A tryptophan, its broad indole ring set among leucines and a phenylalanine, is the most distinctive residue of this site on the crp-type helix-turn-helix domain of CysR, a regulatory protein from Synechococcus elongatus. None of the nanobodies described here was made or tested; their structures and binding effects are all predictions.

Target sequence: RRAEAKLASLLGWIGERFGQPGATGWEIDLRRIPLTHQVIAELSGSTRVTTTRLLGEFRQAGRIHRRDRALIVRYPE

Starting nanobody: ELQLVESGGGLVQAGGSLTVSCAASGSTSSHIFIGWSRQAPGKERELVAEIQLGIVPKYADTVKGRFTISRDNAKNTLYLQMNSLKPEDTAMYYCAAQTLRFMSSSTPQYWGQGTQVTVSG

The two are predicted to dock like this:
């Protein structure tokens, strides 16, 4: 869906531009870049509620996960 | 289309303070402010302050500790607070933003027309 695609593109762009390359995905240092659900919502043009739901779905699908102080955004397959 | 209008420039004495503003209007629903650049006569435009993802400020070494970038989402406005101004800060100040519609490295950037800051003394 459009909101899901926008979130995926946004996270990929943030990872590529501001993250470090990792083995399975871009690694974004959340201490340097505090990507709260509210910040992500503002960047994607969605509500915080919608953003939180979609991020949960992405996490369940293995498209993102958190390791220590980093957000990992998986590379597209 | 996204439009950016800078304001707040003027003449100020060395050691003084000034805040410049950049108002975004038009199709703003998917934009992000990049930051402020400046251009003095005969010189290339240089990045002065950046606000990465609208949350992480970064500054050129020449202004670090003196300038503060910030934004007000409710007003769609980017600010640059300039303290301890020096004659070397004299320049036309420009803000930049880009749309997030099709996020890629080739997404075009938009610039305002600039606001002149002149520091005398």
């Amino acid at each position: 869906r459009r909101a899901e695609a926008k979130l995926a593109s946004l996270l990929g762009w943030i990872g590529e531009r501001f993250g470090q390359p990792g083995a399975t995905g871009w690694e974004i240092d959340l201490r340097r870049i505090p990507l709260t659900h509210q910040v992500i919502a503002e960047l994607s043009g969605s509500t915080r509620v919608t953003t939180t739901r979609l991020l949960g779905e992405f996490r369940q699908a293995g498209r993102i996960h958190r390791r220590d102080r980093a957000l990992i955004v998986r590379y597209p397959e | 289309e996204l439009q950016l209008v800078e304001s707040g420039g003027g003449l100020v004495q060395a050691g003084g303070s000034l805040t410049v503003s950049c108002a975004a209007s038009g199709s703003t629903s998917s934009h992000i402010f990049i930051g402020w650049s400046r251009q003095a006569p005969g010189k290339e435009r240089e990045l002065v302050a950046e606000i990465q993802l609208g949350i992480v400020p970064k500054y050129a070494d020449t202004v670090k500790g003196r300038f503060t970038i910030s934004r007000d989402n409710a007003k769609n406005t980017l600010y640059l607070q300039m303290n301890s101004l020096k004659p070397e800060d004299t320049a036309m100040y420009y803000c930049a933003a880009q749309t997030l519609r099709f996020m890629s490295s080739s997404t075009p950037q938009y610039w305002g027309q600039g606001t002149q800051v002149t520091v005398s003394g």

Numbering runs sequentially along each chain rather than by an antibody scheme. Swapped residues belong to the binder, and the residues they contact belong to the target. Each mutant was built from and compared with the reference, the best design up to that point.

## Mutant 1

Gln52→Ile, Val56→Ile, Leu100→Phe and Met103→Arg replaced residues lying against target Phe18, Ile33, Leu43 and the Ser9/Leu10/Trp13 patch, respectively. When they were modeled, the complex was destabilized. No reliable pose emerged; a charge beside the largely nonpolar patch was one possible cause.

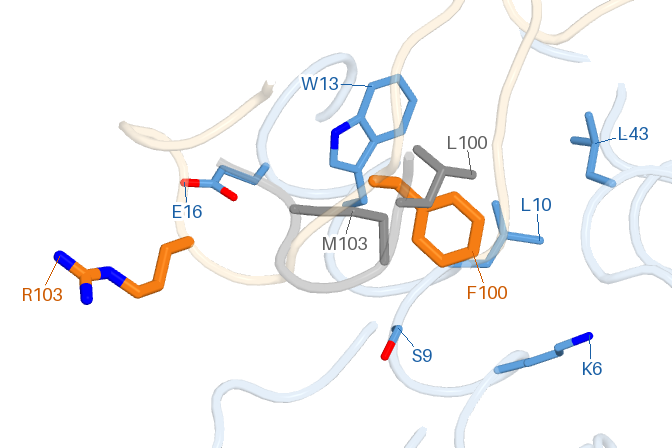
Leu100→Phe and Met103→Arg near target Leu10, Trp13 and Leu43, with the old binder overlaid on the new pose, old side chains gray, new ones orange and target residues blue. These views use one predicted model apiece and draw its polar contacts as dashes; the text counts only contacts that most of the models share.

## Mutant 2

Leu53→Met and Ile55→Lys altered CDR2, where Leu53 met target Trp13, Ile14, Phe18 and Leu43, and Ile55 met Ile33, Pro34 and Val39. Met103→Leu and Ser104→Val changed two more neighbors of Trp13. With these in place, predicted binding was far weaker than for the reference. The pose was uncertain, but lysine probably suited the oily surroundings poorly.

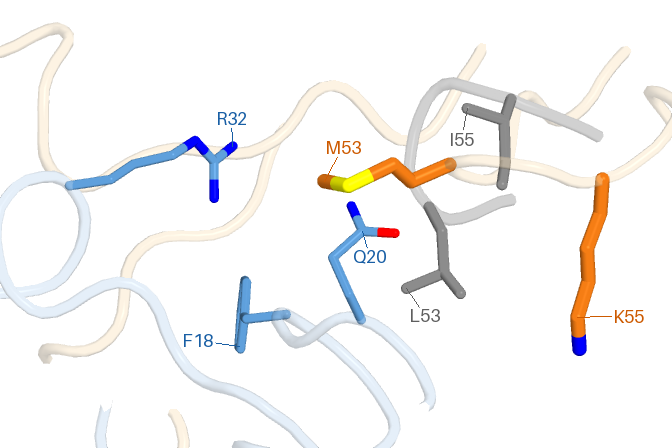
Leu53→Met and Ile55→Lys near target Phe18, Gln20 and Arg32, old binder overlaid.

## Mutant 3

Ser29→Phe changed a CDR1 residue with no lasting target contact. It appeared to improve predicted binding and became the reference. Phe29 only grazed Glu42, but the pose shifted: binder Ile32 and Phe33 reached Trp13, and Phe33 also met Arg17. Binder Ile32 and Leu100 left Leu43, and Leu53 left Trp13. The benefit was probably indirect, through this repacking.

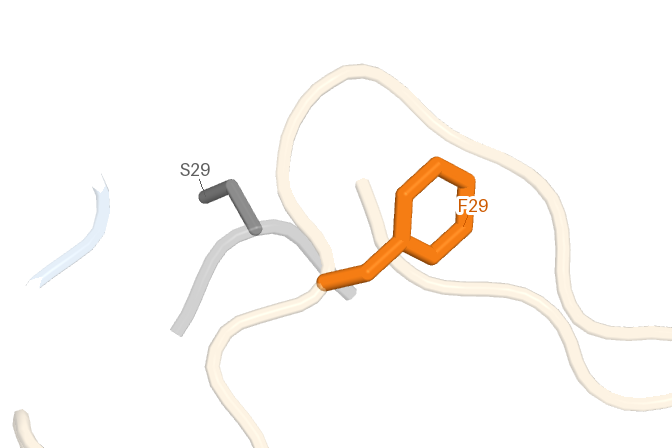
Ser29→Phe, with no target residue near enough to draw.

## Mutant 4

Phe29→Ser and Ser30→Gly, both lightly touching Glu42 beforehand, accompanied Ile32→Leu at Trp13 and Gln52→Ala at Phe18. When they were modeled, the complex was destabilized. Gly30 formed backbone hydrogen bonds with Glu42 and Leu43, but binder Phe33 lost Trp13, Arg17 and Phe18, which may have cost more.

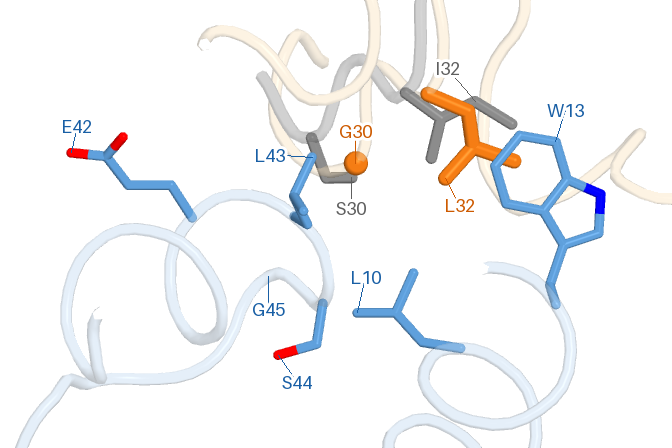
Ser30→Gly and Ile32→Leu near target Trp13, Glu42 and Leu43.

## Mutant 5

Ser30→Asn and Leu100→Ser replaced a serine skimming target Glu42 through Gly45 and a leucine resting on Leu10. With both in place, predicted binding was stronger, and this mutant became the reference. Asn30 lay against Leu43, Ser100 hydrogen-bonded to the Leu43 backbone, and binder Met103 gained Leu10. Securing the helix end may have helped, though neither swap was isolated.

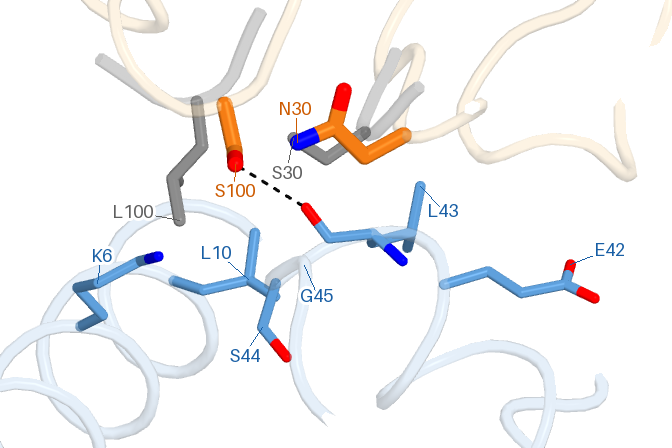
Leu100→Ser and Ser30→Asn near target Leu10, Glu42 and Leu43.

## Mutant 6

Asn30→Gly, Ile32→Val, Ile55→Val and Met103→Gly trimmed side chains touching Leu43, Trp13, the Ile33/Pro34/Val39 patch and the Ser9/Leu10/Trp13 patch, respectively. They appeared to impair predicted binding severely. No dependable pose was found, perhaps because too much packing surface went at once.

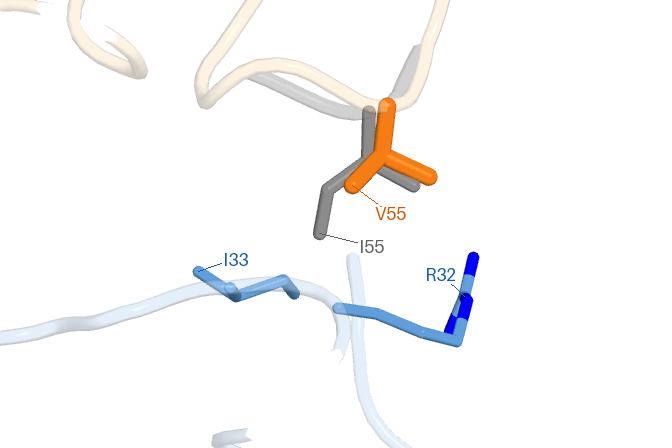
Ile55→Val near target Arg32 and Ile33, old binder overlaid.

## Mutant 7

Asn30→Gly, His31→Ile and Ser100→Phe changed three neighbors of Leu43, while Met103→Ala shortened the residue covering Ser9, Leu10 and Trp13. When they were modeled, the complex was stabilized, and all four were carried forward.

Phe100 now covered those three residues, Ala103 kept Trp13, and Ile31 only brushed Leu43. Gly30 made a backbone-to-backbone hydrogen bond with Glu42, while binder Phe29 gained Gly45 and Leu53 regained Trp13. Plausibly, the small alanine made room for a rigid ring to take over methionine's role.

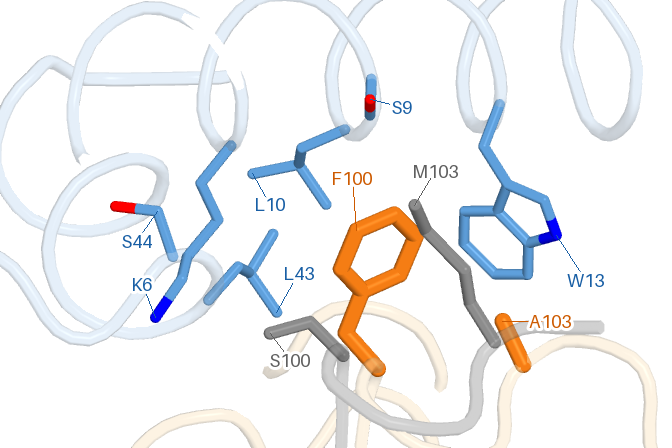
Ser100→Phe and Met103→Ala near target Ser9, Leu10 and Trp13.

## Mutant 8

Ile32→Val and Phe33→His altered residues on Trp13, the latter also on Phe18. Ile34→Leu changed a noncontacting position, and Ile55→Val the one facing target Ile33, Pro34 and Val39. With these in place, predicted binding was much weaker. His33 and binder Leu53 lost Trp13, and Val55 lost target Ile33. Although Val32 added Leu43, the smaller or more polar side chains probably covered the site less well.

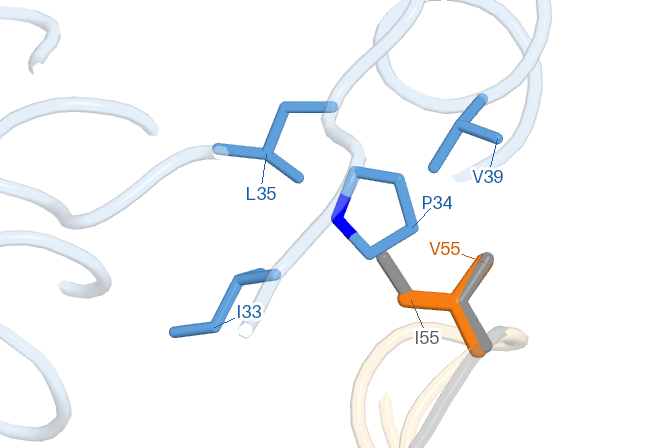
Ile55→Val near target Ile33, Pro34 and Val39.

## Mutant 9

Leu53→Tyr changed the residue amid Trp13, Ile14, Phe18 and Leu43, and Ile55→Leu the one on the Pro34 patch. The pair appeared to impair predicted binding greatly. The binder could not be placed reliably; tyrosine may have been too large and polar for that cluster.

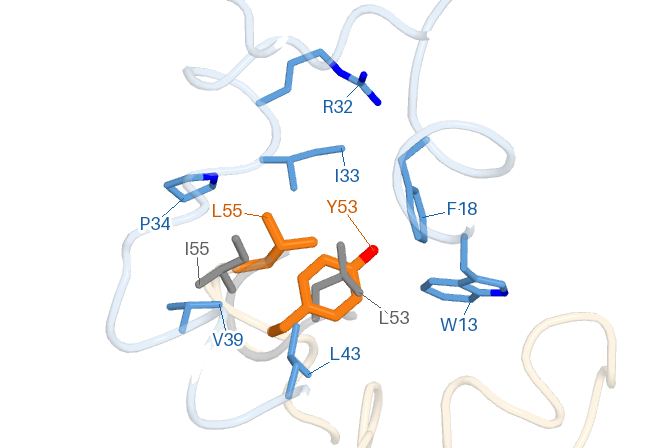
Leu53→Tyr and Ile55→Leu near target Trp13, Phe18, Pro34 and Val39.

## Mutant 10

Ile32→Leu alone reshaped a side chain resting on Trp13. When it was modeled, the complex was strongly destabilized. Leu32 kept that contact, but binder Gln52 lost Phe18, and Leu53 lost Trp13 and Ile14. Moving one branch point in CDR1 apparently unsettled CDR2.

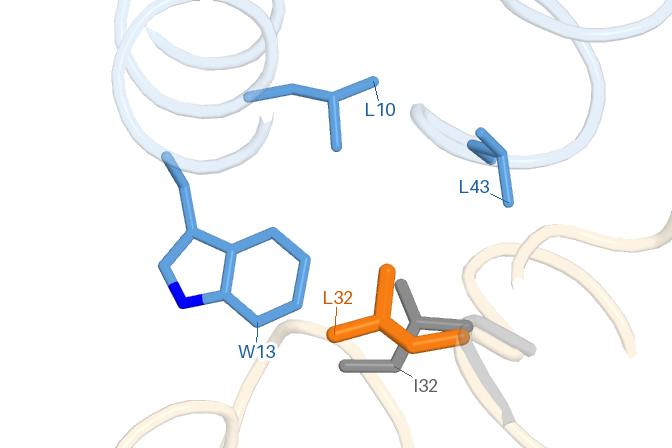
Ile32→Leu near target Leu10, Trp13 and Leu43.

## Mutant 11

Gly30→Phe and Ile31→Glu replaced residues bonded to Glu42 and grazing Leu43, while Phe100→Gln and Ala103→Glu replaced two partners of Trp13. With these in place, predicted binding was far weaker. No trustworthy pose remained. Polar groups probably matched the tryptophan patch badly, and losing glycine may have hindered the backbone's approach.

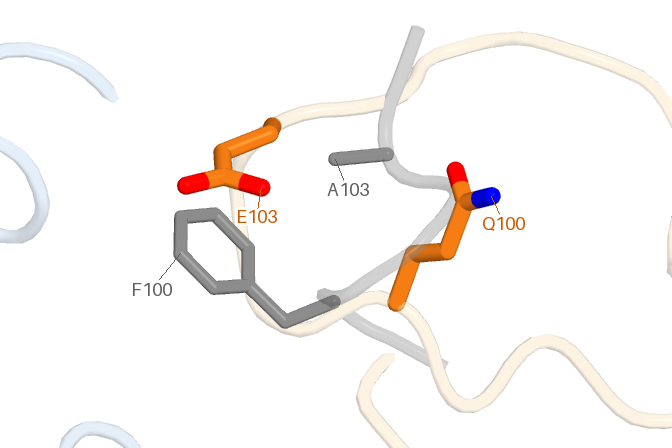
Phe100→Gln and Ala103→Glu, old binder overlaid, with no target residue near enough to draw.

## Mutant 12

Phe33→Met and Phe100→Tyr changed one ring on Trp13 and Phe18 and another on Ser9, Leu10 and Trp13. They appeared to impair predicted binding sharply. Tyr100 kept the packing and added hydrogen bonds to the Ser9 and Leu10 backbone, but Met33 traded Phe18 for Arg17, and binder Leu53 lost Trp13. The new bonds may not have repaid the lost aromatic contact or the cost of burying a hydroxyl.

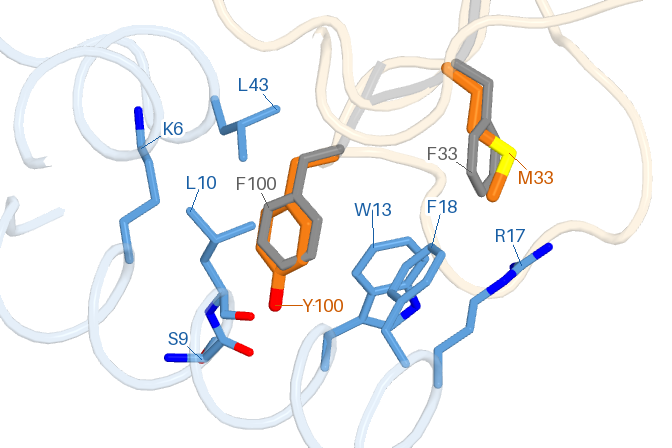
Phe100→Tyr and Phe33→Met near target Ser9, Leu10, Trp13, Arg17 and Phe18.

## Mutant 13

Ile32→Val, Phe33→His and Gln52→Ile changed the residues over Trp13 and Phe18; Val56→Ile changed one brushing target Arg32 and Ile33. When they were modeled, the complex was greatly destabilized. His33 made only glancing contact, and binder Leu53 lost Trp13 and Ile14. As in mutant 8, polar histidine was a plausible culprit, though never tried alone.

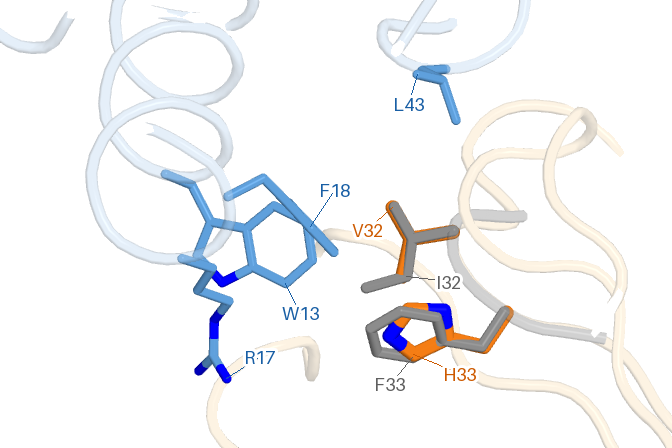
Phe33→His and Ile32→Val near target Trp13 and Phe18.

## Mutant 14

Ile32→Leu, at Trp13, was paired with Val56→Ile, at the edge of target Arg32 and Ile33. With both in place, predicted binding was weaker than for the reference. Ile56 settled against target Ile33, while binder Leu53 lost Trp13 and Ile55 lost Val39. The penalty was smaller than for Ile32→Leu alone, suggesting that Ile56 partly compensated.

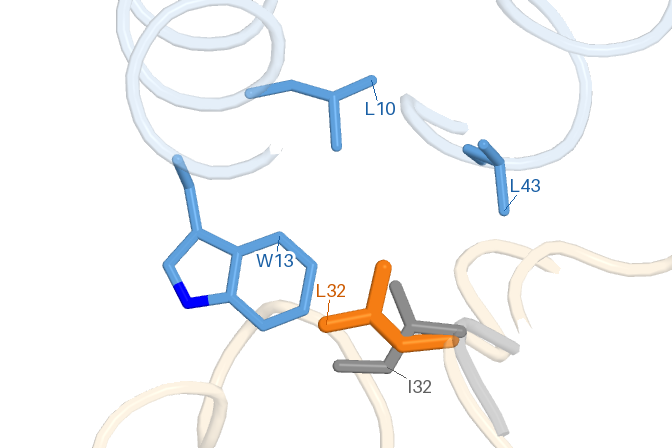
Ile32→Leu near target Leu10, Trp13 and Leu43.

## Mutant 15

Ile32→Val at Trp13 and Gln52→Ile at Phe18 joined Gly54→Leu and Pro57→Ile, at positions without regular contacts. The set appeared to impair predicted binding severely. Leu54 reached Glu42 and Leu43, but binder Phe33, Leu53 and Ile55 lost Phe18, Trp13 and Val39, respectively, and binder Arg101 approached the like-charged Lys6. Replacing glycine and proline may have distorted CDR2.

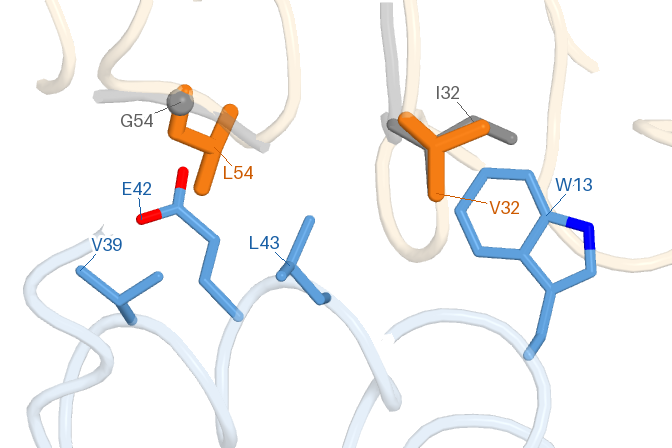
Ile32→Val and Gly54→Leu near target Trp13, Glu42 and Leu43.

## Mutant 16

Ile32→Val and Ala103→Gly shortened two partners of Trp13, alongside Gln52→Ile at Phe18 and Ile55→Val on the Pore34 patch. When they were modeled, the complex was essentially unaffected in stability, and the reference stayed. Binder positions 33, 53 and 103 lost Trp13, and Val55 lost target Ile33. New contacts may have compensated: binder Leu53 reached target Ile33, Phe102 met Ala5, and Asn73 hydrogen-bonded to Glu42.

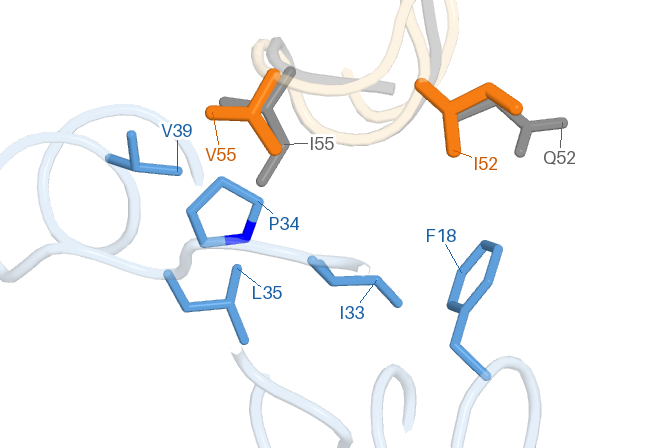
Ile55→Val and Gln52→Ile near target Phe18, Pro34 and Val39.

## Mutant 17

Ile55→Trp alone enlarged the residue against target Ile33, Pro34 and Val39. With it in place, predicted binding was far weaker. No convincing pose formed, suggesting that the patch could not accommodate an indole.

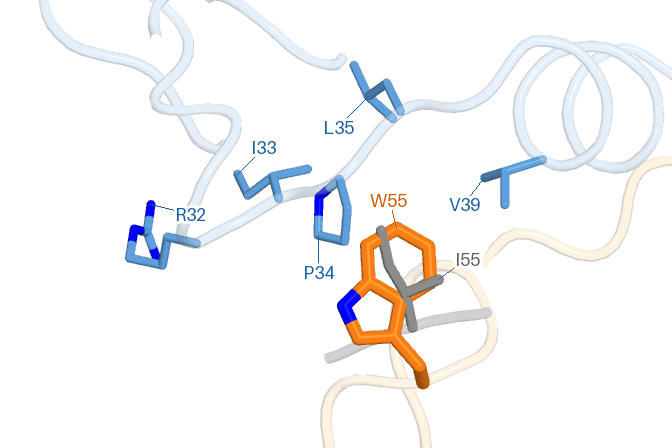
Ile55→Trp near target Ile33, Pro34 and Val39.

## Mutant 18

Ile32→Val and Ala103→Gly at Trp13 and Gln52→Ile at Phe18 came with Gly54→Leu, at a noncontacting position. They appeared to impair predicted binding greatly. Leu54 lay against Leu43, binder Gly30 lost its bond to Glu42, and Leu53 and Gly103 lost Trp13. The other three swaps were tolerated in mutant 16, which pointed toward Leu54, although that mutant also carried Val55.

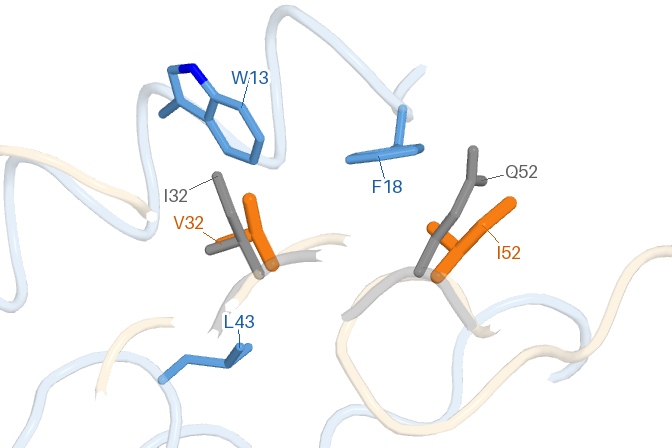
Ile32→Val and Gln52→Ile near target Trp13, Phe18 and Leu43.

## What the predictions favored

Mutant 7 was the best overall, with far better predicted binding than the start. It differed from the start by Ser29→Phe, Ser30→Gly, His31→Ile, Leu100→Phe and Met103→Ala.

Final sequence: ELQLVESGGGLVQAGGSLTVSCAASGSTFGIIFIGWSRQAPGKERELVAEIQLGIVPKYADTVKGRFTISRDNAKNTLYLQMNSLKPEDTAMYYCAAQTFRFASSSTPQYWGQGTQVTVSG

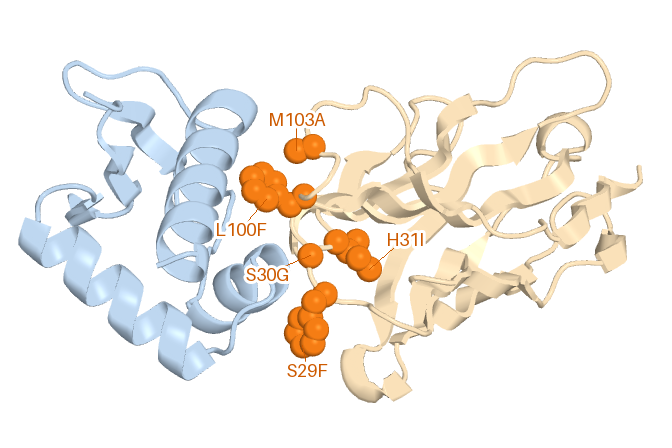
The whole final complex, with the target pale blue, the binder pale orange and side chains that differ from the start as orange spheres.

The predictions favored a closely fitted nonpolar collar around target Trp13: a β-branched residue at binder position 32, phenylalanines at 33 and 100, leucine at 53 and, alongside Phe100, a small residue at 103. Leu53 also reached Ile14, Phe18 and Leu43, while Gln52 rested on Phe18. The target's Ile33/Pro34/Val39 patch suited isoleucine at 55, with valine tolerated in one combination. Near Glu42, the favored arrangement was Phe29 for packing and Gly30 for a backbone hydrogen bond.

The models argued against leucine at 32 and tryptophan at 55, each tried alone. Combined swaps also warned, less directly, against charges facing the nonpolar patches, replacing Phe33 or Leu53, and adding bulk at Gly54. Shape appeared to matter as much as hydrophobicity, so even a conservative swap deserves a check on its neighbors' packing.